Designing a minibinder against a Wallemia decarboxylase domain

The target is a Wallemia protein containing an oxo-4-hydroxy-4-carboxy-5-ureidoimidazoline decarboxylase domain. Its site is a surface of helices and loops, including the chain's two ends, and the binder is a helical protein of 63 residues. All structures and binding outcomes here are computed, not measured.

Target sequence: MITFAELKELHGGSREQHLFEFLSTVLEPSPPLKTLLVPQLSRDLTGSSYIECLDAARDIVDAWNVEDKAIFVNSHPRIGQVSGLSALSAAEQAAKRTPEDVLQRLSELNQAYEEKYPKLRFITFVNGRTRAEIIPELDHLLSLADGIQEFGSEAWKKELQRDLEAIWLIAKARTQAGNF

Starting binder: MSLEERLKEASENEDPVEKARALLDIFEAEPAEDLFAASRALVDEMGPGYRELQRAVFRYFIY

The predicted pose of the binder on its target:
């Protein structure tokens, strides 16, 4: 991966290609990442580091409409999911080391979450915790509100914001671990 | 065999279940710092086709 200083010296398609490679590494690829975030960052690339680049990316995504934010969030794999052929390599790896009852419980909780928050996925910064250790956090989160939180409602947007904050925490941790 | 060679060989398994098993065996056995460095070296040396391996290491230890 080129340095951030080298990235800033690039322009046009070359800059966009390197931005896409970086963002696809530390975030989950999605249509809005490719078609909105990469071009928007590239047009006025600011800051002095890849970490600051993520701060700029966060500000850009925060300005998107809720539909594009939801697609961006919903591109993340579900914690503990073992099905779905194209999204599976790391999730299958983790799930094969997780007891079946834990996977079944996570599947039930993920389904309950997605029923309560249409078009969102539960995202949290796992940071070395086991899949079993995530269950109480998700259980607690589901206990906090009654019924379905309609798309675009204030409660739904609050949960969207929690998901986004987790995404940026994960991306910064990956950027630091990858020594970008 | 080096860690890079072991990761490369495991990631090239055509069976997704066997690939996952082989990778998890390596991830459990090796320090995270070494895995981050080795996976990055594979991307740098062999090209972006190894980006999915790098993401798998991130997902195992961070996500």

Binder helix 2 initially lies against target R97, helix 3 reaches target M1 and residues 177 to 179, and helix 4 and the tail run from target T25 to R174. Every edit is to the binder. Each mutant is compared with the parent sequence, the best design so far, which changes only when a mutant beats it.

F27T+R55Y ranks worse than the parent sequence. In the binder, F27 of helix 2 has no stable target contact, while R55 of helix 4 hydrogen-bonds to the backbone of target S24. The mutant cannot be placed reliably on the target. Tyrosine may fail to reproduce that bond, or losing phenylalanine may disturb the binder's fold.

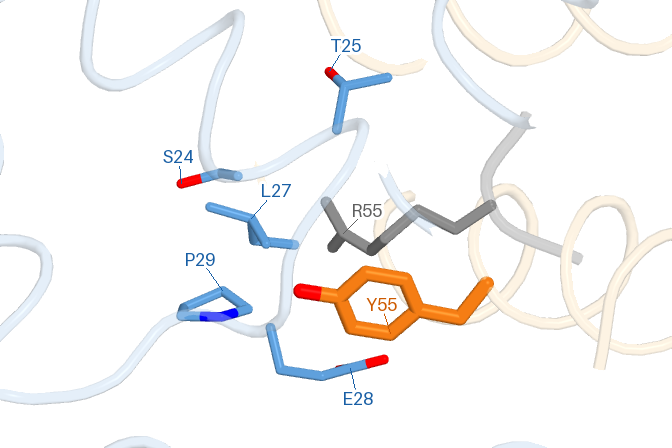
R55Y near target S24, T25 and P29, with the old side chain gray, the new one orange and target residues blue. The close-ups each come from a single predicted structure, whose polar contacts are dashed; only those that persist from model to model count as bonds in the text.

With L23K+F36N, predicted affinity falls. Binder L23 in helix 2 has no persistent target partner, but F36 in helix 3 rests on target A177. The new binding position is uncertain. Both edits make a hydrophobic residue polar, and asparagine would plausibly cover alanine's methyl group poorly.

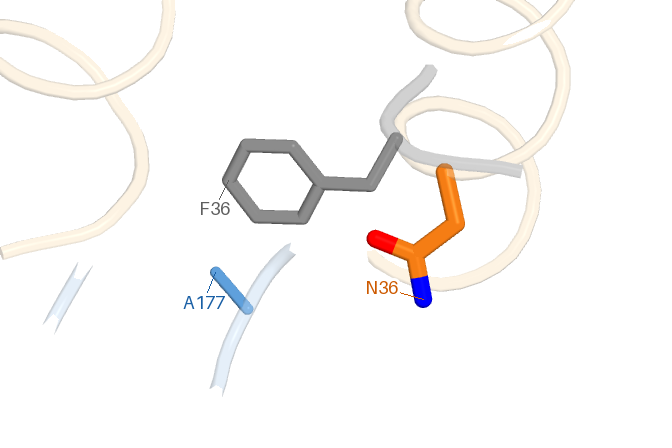
F36N beside target A177, with the mutant overlaid on the earlier design's pose.

The predicted effect of Q54E+R59M is negative. In helix 4, Q54 touches target T25, and R59 forms a salt bridge with target E28 despite the like charge of target R174 nearby. No dependable complex emerges. Methionine cannot make that bridge, and glutamate adds a charge at a packing position, so either could be costly.

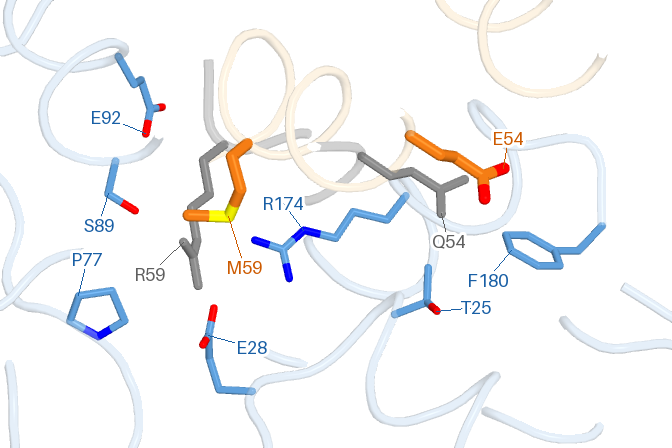
Q54E and R59M with target T25, E28 and R174.

L23Y+F58M ranks worse. Binder L23 is not a regular contact, whereas F58 in helix 4 lies against target T25 and R174. Flexible methionine may fill this space less well than a flat ring, though the mutant's placement is too uncertain to tell.

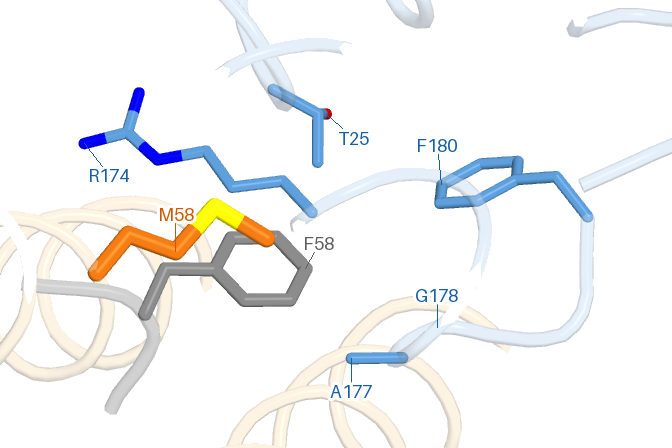
F58M among target T25, R174 and F180.

Predicted affinity falls for L23I+R55F. The first edit is conservative, but the second removes the side chain's ability to donate a hydrogen bond to the backbone of target S24. That is a plausible cost, although the model settles on no clear arrangement.

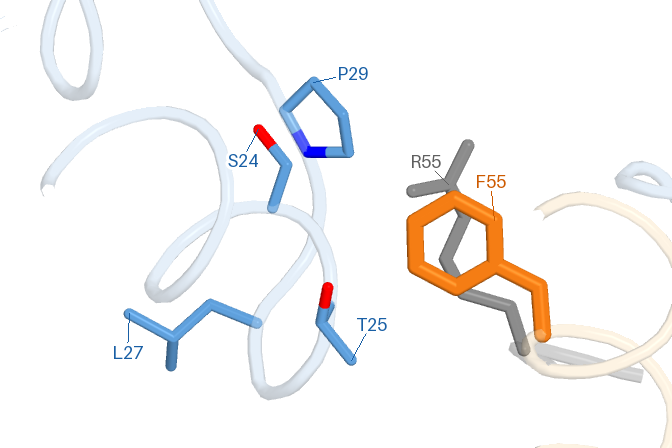
R55F near target S24, T25 and P29.

For F27A+R51N, the predicted effect is negative. Binder R51 in helix 4 forms a salt bridge with target E21 and both hydrogen-bonds to and leans on target T25. Short, neutral asparagine offers neither the charge nor the long aliphatic stem. With no trustworthy complex, and binder F27 also cut back, the cause stays open.

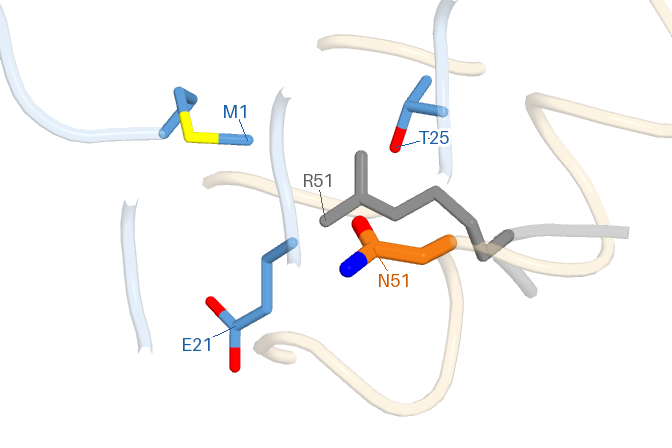
R51N with target M1, E21 and T25.

E52S+R55Y ranks worse. Binder E52 in helix 4 has no lasting target contact, and R55 is the partner of target S24. The binding geometry is again unresolved. An aromatic at 55 has now lost with different companion edits, which suggests that arginine matters there.

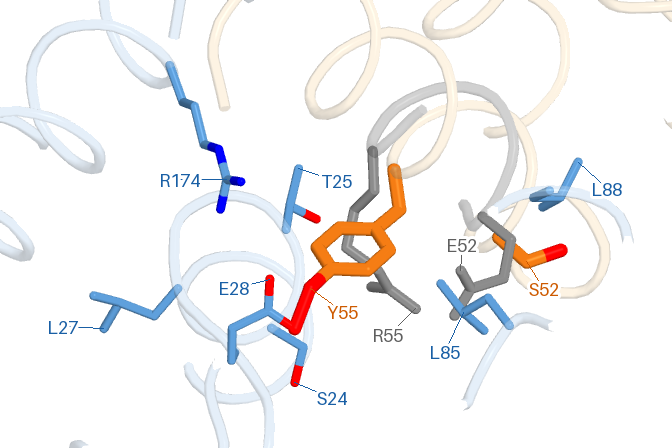
E52S and R55Y with target S24, T25 and E28.

L23M+Q54S lowers predicted affinity. Methionine keeps binder position 23 hydrophobic, while serine may be too short to reach target T25 as Q54 does. This is only inference, since the mutant has no reliable docked position. The starting design remains the parent sequence.

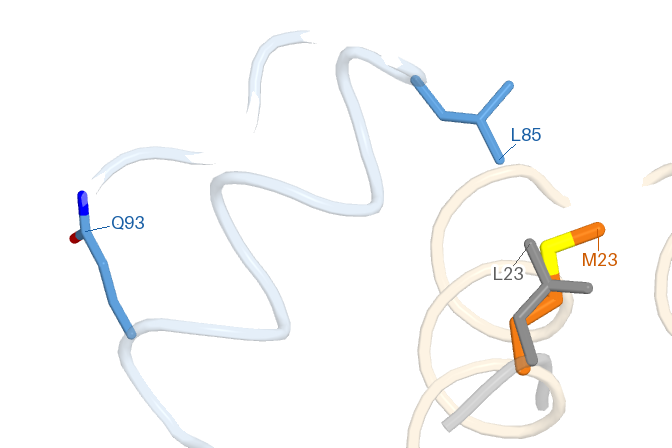
L23M near target L85 and Q93.

E33N+Y63Q ranks far better and becomes the parent sequence. Position 33 in helix 3 has no steady target contact before or after. At the binder's tail, Y63 lies against target I170 and R174, whereas Q63 rests on target V126 and makes a backbone-to-backbone hydrogen bond with it. Binder I62 gains a backbone hydrogen bond to target R174, and binder F58 reaches target F180. Meanwhile target R97 loses its salt bridge with binder D25 and its packing with binder E28. The slimmer, polar glutamine may let the tail settle against the target loop, though neither edit is tested alone.

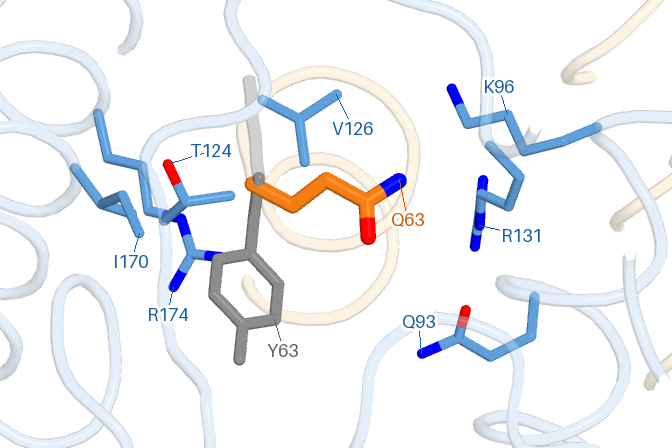
Y63Q among target V126, R131, I170 and R174.

With A20F+F58Q, predicted affinity falls sharply. In helix 2, A20 touches target A87, while F20 meets target A91 and A94 instead. Binder F58 is nestled among target T25, R174, G178 and F180, but Q58 keeps only R174, adding a hydrogen bond to its backbone. Binder R51 also loses its packing with target T25. One polar bond probably cannot replace the ring's broad contact, and the bulk at 20 may contribute to the loss.

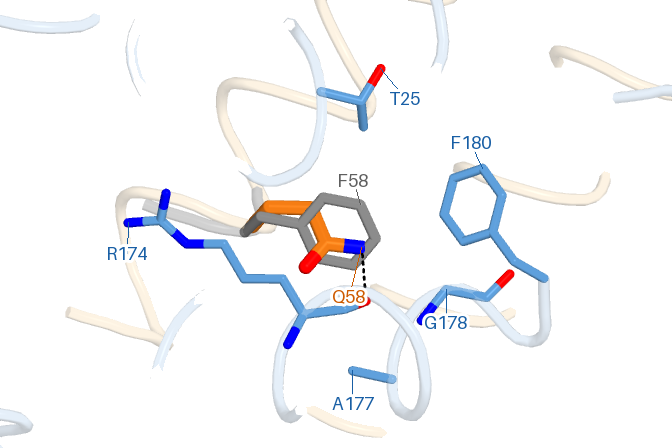
F58Q among target T25, R174, G178 and F180.

E45K+R51I has a positive predicted effect, and both edits are carried forward. Position 45 in helix 3 stays without a stable target contact. In the parent sequence, R51 now only leans on target T25, while I51 fits against target E21, S24 and T25. Binder P48 also comes to touch target E21. Branched isoleucine may cover this helix face better than flexible arginine or the polar asparagine tried earlier, but the charge reversal at 45 could help too.

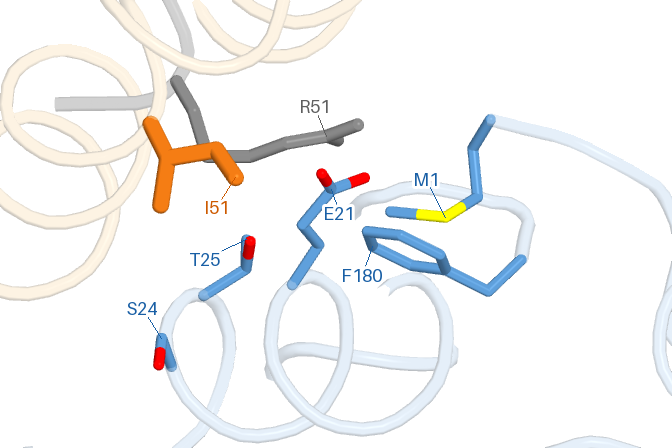
R51I with target E21, S24 and T25.

E28L+P48E ranks far worse. Binder E28 in helix 2 forms a salt bridge with target R97, whereas leucine only grazes target A95 and R97. In helix 4, the proline resting on target E21 gives way to a glutamate, placing two negative charges close together. Binder I51 also loses target S24. Both the broken bridge and the likely repulsion could hurt.

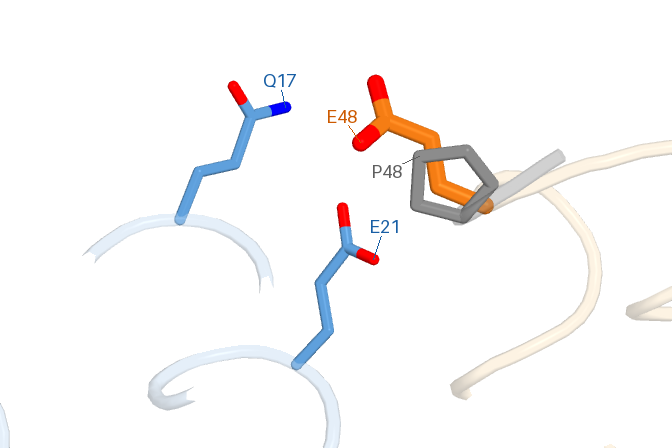
P48E near target Q17 and E21.

Predicted affinity falls with P48Y+R59Y. Binder Y48 touches target E21, as proline does. Binder Y59 trades the salt bridge to target E28 for a hydrogen bond and reaches target P77. Binder R55 gains a salt bridge to target E28 and contact with target T25, and binder R40 gains a hydrogen bond to the backbone of target M1. These gains do not explain the outcome, though both neutral replacements for R59 have appeared in losing mutants.

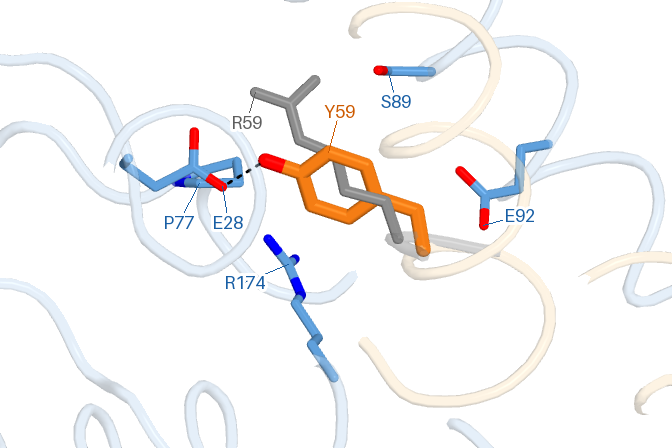
R59Y with target E28, P77 and R174.

R40F+R55Y has a strongly negative predicted effect. Binder R40 in helix 3 hydrogen-bonds to the backbone of target G178 and N179, while R55 bonds to the backbone of target S24 and lies against target P29. The mutant finds no convincing position. Arginine suits exposed backbone carbonyls, and aromatic rings probably substitute poorly.

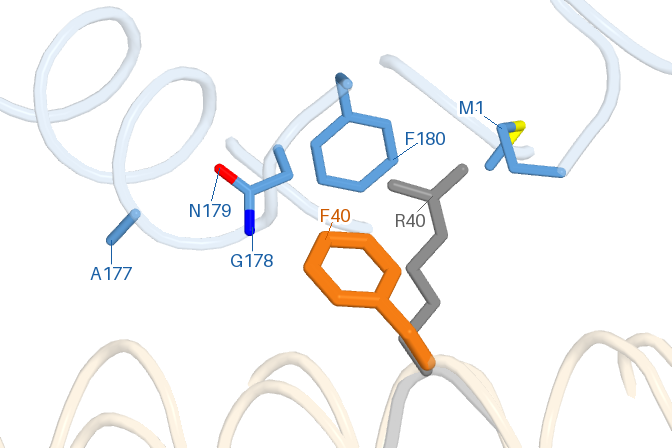
R40F near target G178 and N179, with the mutant overlaid on the earlier design's pose.

For E28N+I62V, predicted affinity falls steeply. Binder N28 loses the salt bridge to target R97 and just brushes target A95. Binder V62 keeps isoleucine's contacts with target A173 and R174, including the backbone hydrogen bond. Binder L24 gains target L88 and binder Q63 gains a backbone bond with target N127, but binder I51 loses target T25. The missing charge at 28 is the likelier cause, since the leucine mutant there also fares much worse, although valine's smaller size may matter.

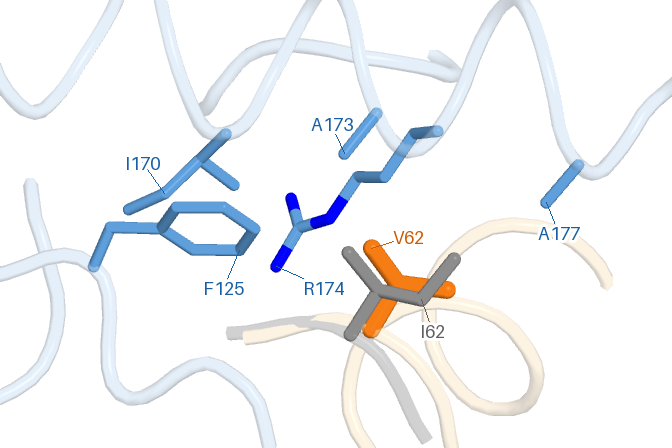
I62V among target F125, A173 and R174.

The best design overall is E33N+E45K+R51I+Y63Q. It ranks far better than the start, and its interface is predicted with confidence.

Final binder: MSLEERLKEASENEDPVEKARALLDIFEAEPANDLFAASRALVDKMGPGYIELQRAVFRYFIQ

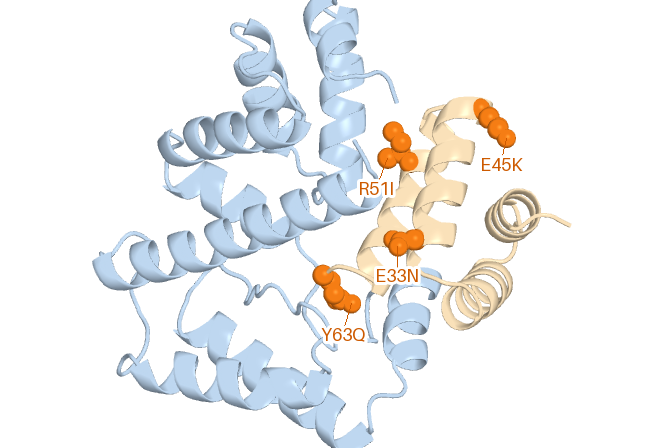
The final complex, with the target pale blue, the binder pale orange and side chains that differ from the start as orange spheres.

The predictions favor a hydrophobic framework, although edits always come in pairs, so single-position preferences are inferred. Binder F58 supplies a ring among target T25, R174, G178 and F180, and I51 a branched side chain against target E21, S24 and T25. Binder P48, Q54, F36 and I62 cover target E21, T25, A177 and A173 respectively, while binder A20, L23 and L24 line the target helix from L88 to A95.

Around this, the predictions favor an acid at binder 28 facing target R97, arginine at binder 59 facing target E28, and arginines at binder 40 and 55 for the target backbone. Glutamine suits binder 63, where it ends up bonding to the backbone of target V126 and to target R131. They disfavor aromatics at binder 40 and 55, neutralizing 28 or 59, removing the ring at 58, and placing an acid beside target E21.